Client: The target is a MarR family transcriptional regulator from Deferribacterales.

Target sequence: MYDNEHLCMDLILNIRKINRLLDKYTKYLNQKYNITLPQLICLYEIKKERSINLTELTRHVNLNNSAITGIIDRLEMKGYVQRVKSGQDRRIINIELTEKGIDFVDRSFQVLEEDCFFEKNKFDEQAIIDLIKSIHKITDSIDPEVKKMKIN

Starting minibinder: MEIDWSQWEELEDLLSEHEGDIEAALRAFLRRNQPDFEEIVKAFPNADGSVFTVYARIGGEVYVFDFYLSYDGDVLAVDVFRSAKL

Folding the sequences together gives this model.
């Protein structure tokens, strides 16, 4: 029977392997297609929610908070998103895709289907859903004190 | 302006030559590839170090270069756009 320290380290090592491969894929997409994957991820989340404030977007993307703010500013400058006041509480600023932003996301996803990160036909839809649920369990189990750590 | 495939390889070589100094590598890259390159206006990381931004004057216009970094500091992506007039 393995102890918990061994299993936890095995999990960490596998997460690091996935991160390295995703970094390679991110670089590949940028070099070949001029796609900036961090920006595309933000655009996808905005499209999925149709209208979302920055606080909610940060929670959905679950990446670097300061990076997300900068990403939204750049996307607005590029004409892919716009800031709109909420109809329910005009103090709340929502972020929505423009027509140009929707078109960009749709074209980018065609690229992702042709040059997919995963081996084609490796997973059916239910298998992917189950994997997503497992990943959510991992992120939900991370110590809140770890989540608050700053790297200086 | 956009960085095409062949220019990306040159940028990677310059990043290696300059030991990851993004400002120095971009300066060298722009000198070689943009005859109307004038100066780097400013360069700085964001708060958590995930993005390094360079403002460069090219042909009288300011261009913004956002370098997206891995956790280990490697450049993963570059996004370029023309800034509104300063």
């Amino acid at each position: 029977m393995y102890d918990n320290e061994h299993l936890c380290m095995d999990l960490i090592l596998n997460i690091r392997k996935i991160n390295r491969l995703l970094d390679k894929y991110t670089k590949y997409l940028n070099q070949k297609y001029n796609i900036t994957l961090p920006q595309l991820i933000c655009l996808y989340e905005i499209k999925k929610e149709r209208s979302i404030n920055l606080t909610e977007l940060t929670r959905h993307v679950n990446l670097n908070n300061s990076a997300i703010t900068g990403i939204i500013d750049r996307l607005e400058m590029k004409g892919y998103v716009q800031r709109v006041k909420s109809g329910q509480d005009r103090r709340i600023i929502n972020i929505e895709l423009t027509e140009k932003g929707i078109d960009f996301v749709d074209r980018s996803f065609q690229v992702l289907e042709e040059d997919c990160f995963f081996e084609k036909n490796k997973f059916d839809e239910q298998a992917i859903i189950d994997l997503i649920k497992s990943i959510h369990k991992i992120t939900d189990s991370i110590d809140p004190e770890v989540k608050k750590m700053k790297i200086n | 302006m956009e960085i095409d495939w062949s220019q990306w390889e040159e940028l990677e070589d310059l990043l290696s030559e300059h030991e990851g100094d993004i400002e120095a590598a971009l300066r060298a890259f722009l000198r070689r590839n943009q005859p109307d390159f004038e100066e780097i206006v400013k360069a700085f990381p964001n708060a958590d170090g995930s993005v390094f931004t360079v403002y460069a004057r090219i042909g009288g216009e300011v261009y913004v270069f956002d370098f997206y970094l891995s956790y280990d500091g490697d450049v993963l992506a570059v996004d370029v756009f023309r800034s509104a007039k300063l």

Consultant: All structures and binding outcomes here are predictions, with no measurements behind them.

Client: The first candidate is D48L/S50P/Y68R/D79E. In a binder loop, D48 contacts target N64 and S66, while S50 grazes target N64 and A67. On the strands, Y68 rests against target T36, P38 and I71 and hydrogen-bonds to target Q39, and D79 engages target Q39 and K78. Does it outperform the starting design?

Consultant: No, it is predicted to underperform badly, and no reliable bound arrangement emerges. Putting a charge against the nonpolar target P38 and I71 may be costly, but any of the four edits could contribute. The starting design remains the parent sequence.

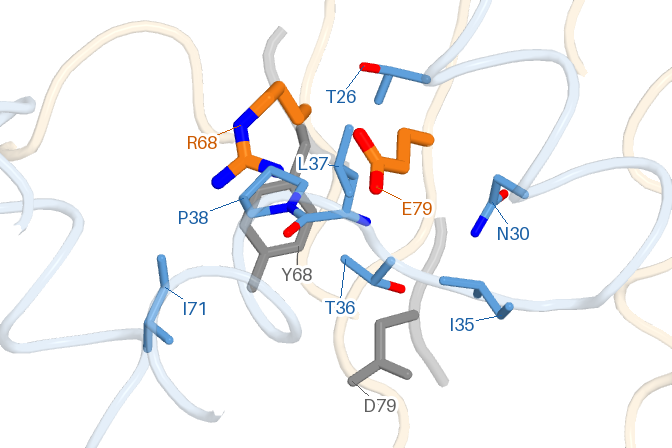
Y68R/D79E laid onto the earlier pose near target T36, P38 and I71, with old side chains gray, new ones orange and target residues blue. In every panel, a dashed line is a polar contact in that particular model; a bond that most other predictions lack is treated as absent in the text.

Client: Does Y68L alone, replacing the ring that lies against target T36, P38 and I71, improve recognition?

Consultant: No, predicted recognition worsens greatly, and the binder has no dependable placement. Leucine is hydrophobic, but probably cannot cover this patch as a broad aromatic ring does.

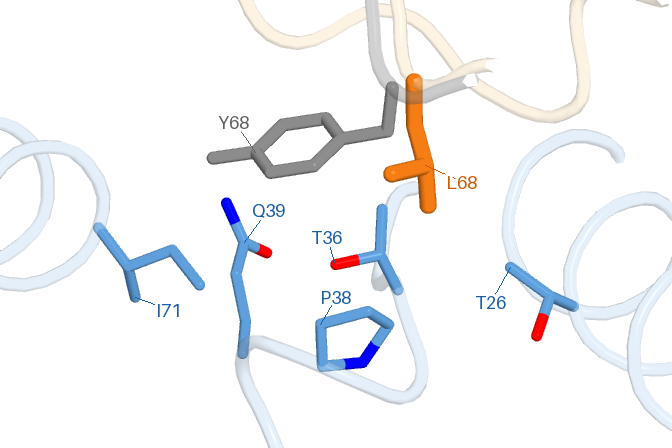
Y68L beside target T26, T36, P38, Q39 and I71.

Client: E2D/T53R/Y68F/V75L alters the same tyrosine. Binder E2 hydrogen-bonds to target N34 from a loop, strand residue T53 grazes target R74, and loop residue V75 grazes target K27. How do you classify the effect on binding?

Consultant: Sharply decreased in the prediction, with no convincing complex. Phenylalanine cannot hydrogen-bond to target Q39, and the new arginine might repel target R74, but these effects cannot be separated here.

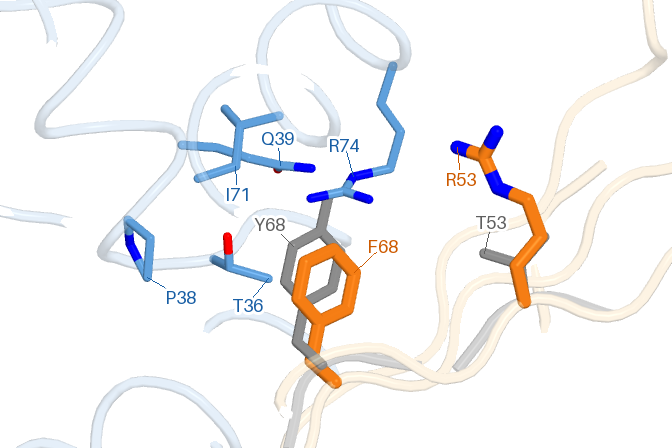
Y68F/T53R with target T36, P38, Q39, I71 and R74.

Client: In S50T/F81A, the loop serine lightly touches target N64 and A67, and the strand 4 phenylalanine lies against target R74 and M77. Which way does binding move?

Consultant: Upward: predicted binding improves, and both edits enter the parent sequence. Binder T50 keeps the light contacts, while A81 sits against target M77 and K78. Binder V64 now reaches target R74, and binder D79 nestles against target Q39. Removing bulk may let the sheet settle closer, though neither edit is tested alone.

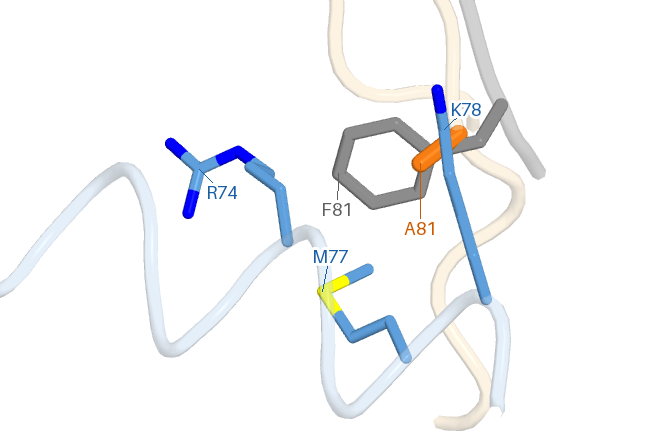
F81A near target R74, M77 and K78.

Client: Y68M/D79S replaces the ring over target P38 and I71 and the aspartate that engages target T36, Q39 and K78. Should it be avoided?

Consultant: Yes, predicted binding drops steeply, leaving no trustworthy pose. Methionine lacks a flat face and serine cannot form a salt bridge, so either loss could matter.

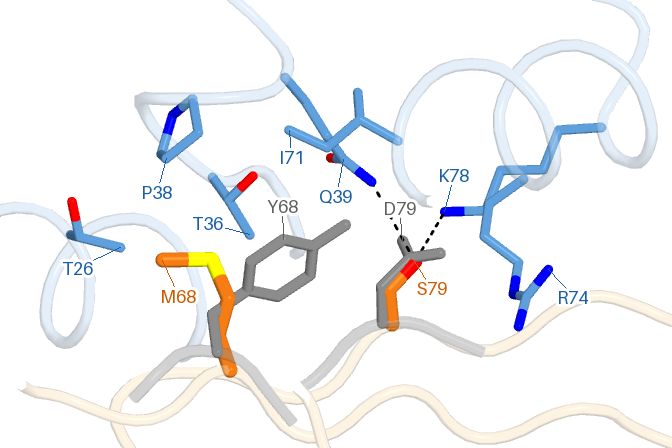
Y68M/D79S with target T36, P38, Q39, I71 and K78.

Client: Y71E changes a loop residue with no stable target contact. Is it fair to say it outperforms the parent sequence?

Consultant: Yes, it is predicted to, and the edit is kept. Binder E71 only brushes target N19, which explains little. Longer-range attraction to target R16 and R20 is one possibility.

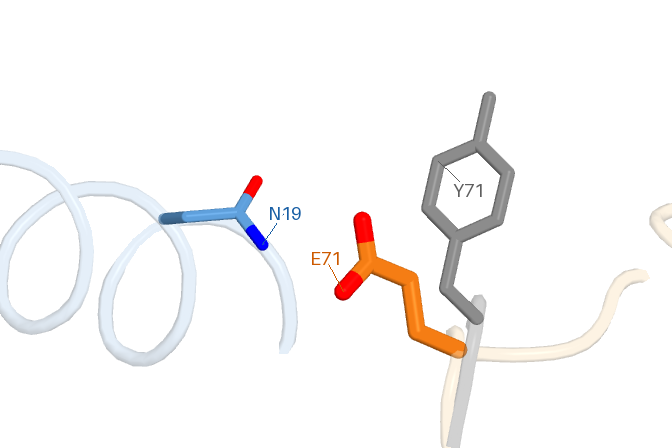
Y71E beside target N19.

Client: E12D shortens a helix 1 glutamate that forms a salt bridge with target K27 and a hydrogen bond with target Q31. Does recognition improve?

Consultant: No, predicted recognition is essentially unaffected, so the parent sequence stays. Aspartate loses the hydrogen bond but keeps the salt bridge, which may be the more important contact. Elsewhere, binder D48 gains packing against target N64.

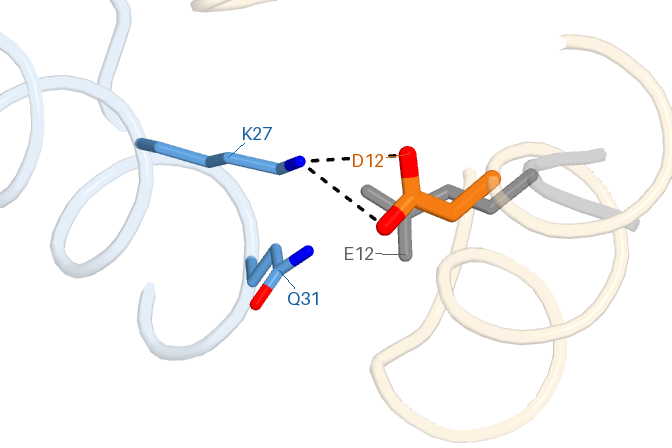
E12D with target K27 and Q31.

Client: Next is W5Q/W8H/Y68F/A84R. In helix 1, binder W5 packs against target Q31 and K32 and bonds to their backbone, while W8 contacts target N30 and Q31. Binder Y68 still covers its patch and bonds to target Q39, and loop residue A84 has no lasting contact. Is binding increased, decreased or unchanged?

Consultant: Increased, by prediction, and all four edits carry forward. Binder H8 packs against target N30 and Q31 and hydrogen-bonds to the target's N30 backbone and to its N34. Binder I3 gains a backbone hydrogen bond to target N34, Q5 merely grazes target Q31, and R84 has no steady partner. Smaller helix residues may let the N-terminus approach the target. Binder F68 still covers target T36, P38 and I71, so the tyrosine hydroxyl appears dispensable in this setting, although no single edit can take the credit.

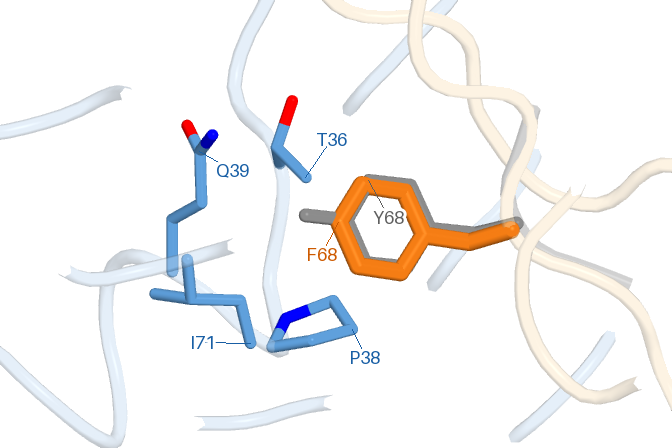
Y68F with target T36, P38, Q39 and I71.

Client: Consider I3S/E12Q/L76E/R82V. Binder I3 has that backbone bond to target N34, and E12 engages target K27 and Q31. On strand 4, L76 lies against target D23 and R82 grazes target M77. In which direction does binding change?

Consultant: Downward: predicted binding deteriorates severely, with no credible docked structure. Glutamine cannot keep the salt bridge, and a glutamate beside target D23 would probably be repelled, but the cause is not isolated.

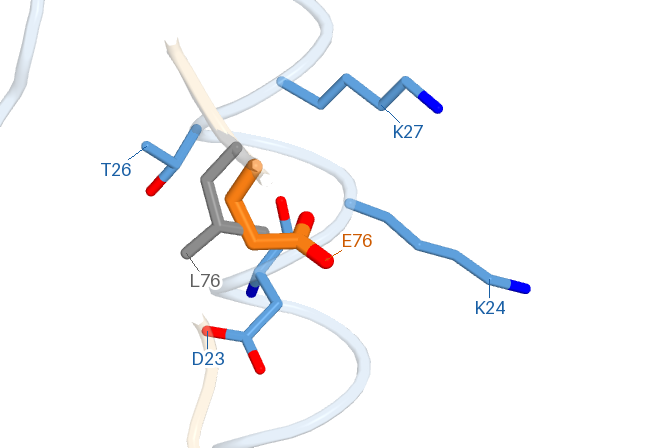
L76E near target D23, K24, T26 and K27.

Client: In E2S/D48G/D66N/D79L, binder E2 skims target N34 and D48 bonds to target N64. On the strands, D66 forms a salt bridge with target R74, and D79 engages target K78 and Q39. Is this one to avoid?

Consultant: Yes, computed binding falls heavily and the placement becomes uncertain. Four acids disappear together, two of them salt-bridge partners, which plausibly spoils the match to this basic part of the target.

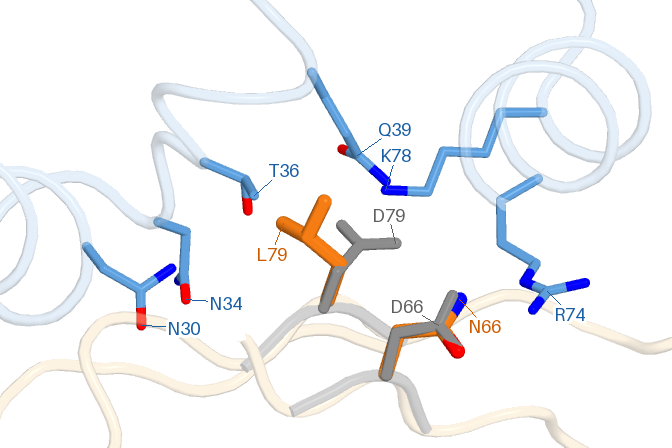
D79L/D66N laid onto the earlier pose, near target T36, Q39, R74 and K78.

Client: I3F/E12D/S70N/D74E changes the isoleucine bonded through its backbone to target N34 and the glutamate facing target K27 and Q31. In a binder loop, S70 barely reaches target D23 and D74 has no steady partner. Does this candidate outperform the parent sequence?

Consultant: It does in the prediction, and it becomes the parent sequence. Binder N70 hydrogen-bonds to target D23, and E74 takes over a salt bridge to target R20 from binder D72. Binder F3 and D12 preserve their predecessors' contacts, while E2 gains packing against target N34 and L76 against target T26. The longer loop side chains may reach their partners more easily. E12D was neutral alone, so the gain probably involves the other edits.

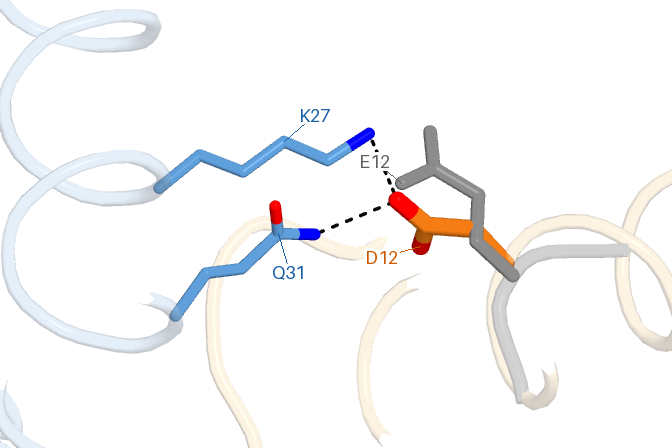
E12D facing target K27 and Q31.

Client: In N46Y/L76M/D79E/V80E, loop residue N46 hydrogen-bonds to target S66. Along binder strand 4, L76 contacts target D23 and T26, D79 engages target Q39 and K78, and V80 grazes that lysine. Does it confer better recognition?

Consultant: No, modelled recognition is far worse. Binder Y46 lies against target G70 and R74, M76 keeps only target D23, and E80 has no stable contact. Binder E79 retains the salt bridge and bonds to target T36 and Q39. Despite some new packing elsewhere, binder V64 loses target R74 and M77, and F68 loses target I71. The larger side chains may shift the sheet off its nonpolar contacts.

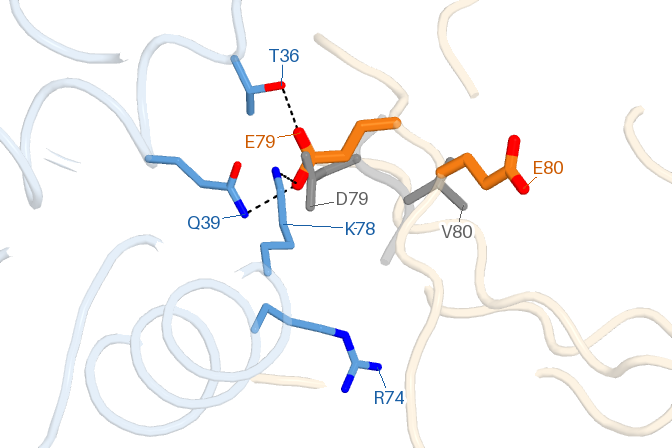
D79E/V80E with target T36, Q39, R74 and K78.

Client: D4T alters an N-terminal loop residue that makes no consistent contact. How would you classify it?

Consultant: Predicted binding is about unchanged, and the edit is not kept. Threonine finds no partner either, which suggests that this side chain contributes little.

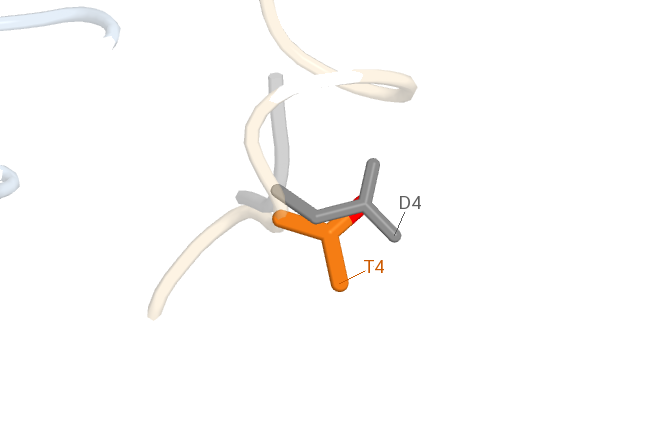
D4T, with no target residue close enough to draw.

Client: F3I/H8F replaces the phenylalanine whose backbone bonds to target N34, and the histidine that bonds to target N30 and N34. Which direction does binding take?

Consultant: Downward, according to the prediction. Binder F8 packs against target N30, Q31 and N34 but cannot make histidine's hydrogen bonds. Binder I3 has no steady contact, E2 loses its packing on target N34, and D12 its bond to target Q31. Isoleucine did hold target N34 earlier alongside binder H8, so H8F is the likelier cause.

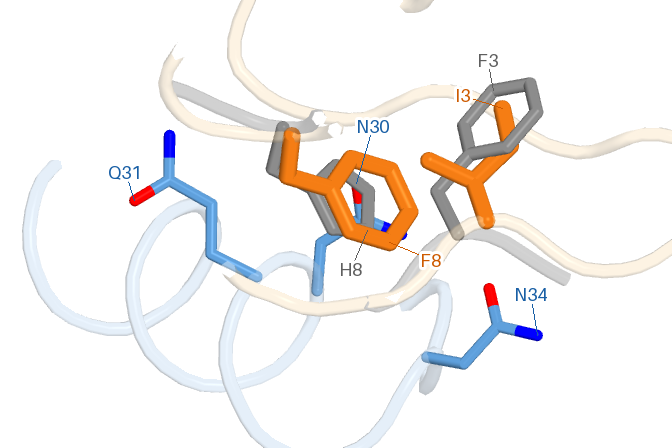
H8F/F3I near target N30, Q31 and N34.

Client: D12P/V78F changes the helix aspartate paired with target K27 and Q31, and a strand 4 valine whose backbone bonds to target N30. Should it be avoided?

Consultant: Yes, expected binding drops a long way. Binder F78 keeps the backbone bond, but P12 loses both partners, although binder E74 picks up target K27. Binder F3 loses its bond to target N34, H8 its bond to the target N30 backbone, and A81 its contact with target R74. Proline may distort helix 1 as well as removing a charge, but V78F could share the blame.

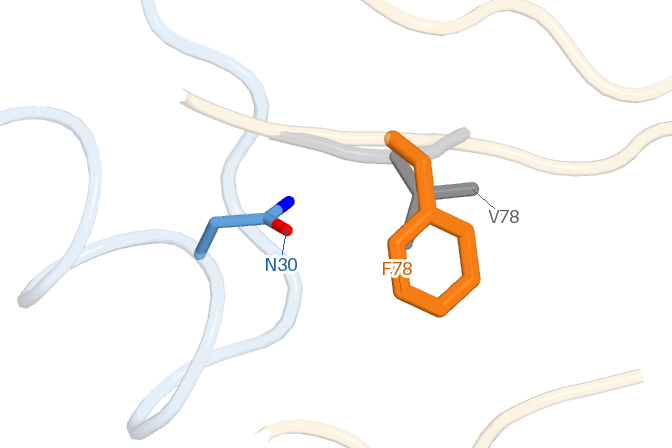
V78F beside target N30.

Client: Q5W restores the original tryptophan in helix 1, where glutamine just brushes target Q31. Would you say it outperforms the parent sequence?

Consultant: No, it is predicted to underperform. The tryptophan only grazes target N34 and does not recover its original contacts. Binder E2 and F3 lose their hold on target N34, and H8 loses its bond to the target N30 backbone. This single edit suggests that bulk here disturbs the neighboring contacts.

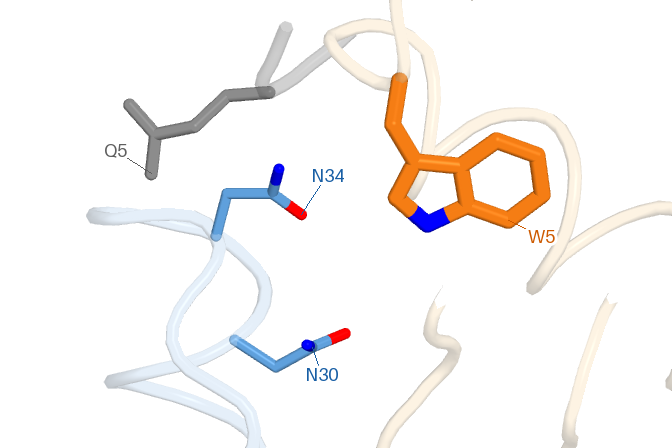
Q5W near target N30 and N34, with the old binder laid onto the new pose.

Client: In D36E/V80I, the loop aspartate has no stable target contact, and the strand 4 valine skims target K78. Is recognition improved?

Consultant: No, computed recognition is much the same, and the parent sequence stands. Binder E36 remains unengaged. Binder I80 gains a backbone hydrogen bond to target K78, apparently with little net benefit.

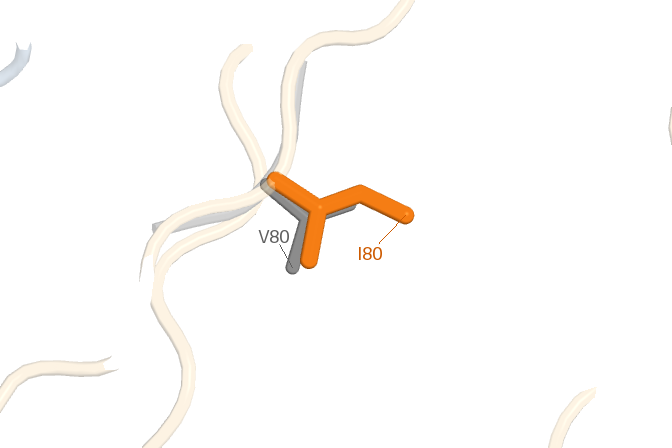
V80I, with no target residue near enough to be shown.

Client: H8F/N46E/N70D/A77S replaces three hydrogen-bonding residues: H8 bonds to target N30 and N34, N46 to target S66, and N70 to target D23. Binder A77, on strand 4, rests against target N30. How do you classify the effect?

Consultant: Predicted binding is greatly decreased. Binder F8 again packs without hydrogen bonds, E46 hardly touches target S66, and S77 still meets target N30. Binder D70 puts a negative charge beside target D23. Binder E71 gains a salt bridge to target R16, but E74 loses target R20 and L76 loses target T26. Repulsion and lost hydrogen bonds probably act together.

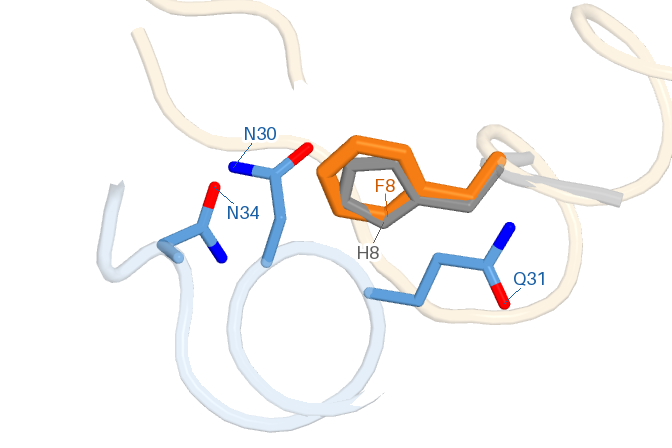
H8F with target N30, Q31 and N34.

Client: Which design is best overall?

Consultant: The one that combines S50T/F81A, Y71E, W5Q/W8H/Y68F/A84R and I3F/E12D/S70N/D74E. It is predicted to bind far better than the start, with a confidently modelled interface.

Its sequence is: MEFDQSQHEELDDLLSEHEGDIEAALRAFLRRNQPDFEEIVKAFPNADGTVFTVYARIGGEVYVFDFFLNEDGEVLAVDVARSRKL

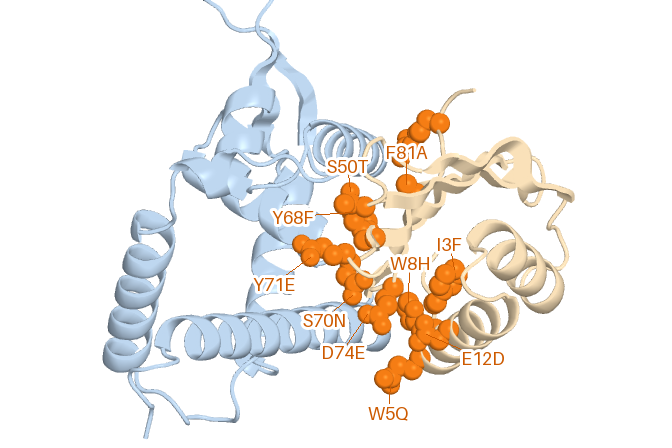
The final complex, with the target pale blue, the binder pale orange and side chains that differ from the start as orange spheres.

Client: What does this target want from a binder?

Consultant: The predictions favor an aromatic ring at binder position 68, over target T36, P38 and I71, with aspartates at 66 and 79 pairing with target R74 and K78. Around these, they favor modest nonpolar side chains: binder V64 and A81 near target M77, L76 against target D23 and T26, and A77 against target N30, which also bonds to the backbone of binder V78.

At the edges, they favor polar partners: binder H8 for target N30 and N34, either acid at position 12 for target K27, N70 for target D23, E74 for target R20, and N46 and D48 for target S66 and N64. Glutamine is preferred to tryptophan at binder position 5, probably because it lets the backbone at position 3 reach target N34.

The clearest things to avoid, each seen as a single edit, are leucine at binder position 68 and tryptophan at 5. With less certainty, since those edits come in groups, the predictions also disfavor removing the salt-bridging acids, placing an acid beside target D23, putting proline in helix 1, and trading hydrogen-bonding side chains at binder positions 8 and 46 for larger rings.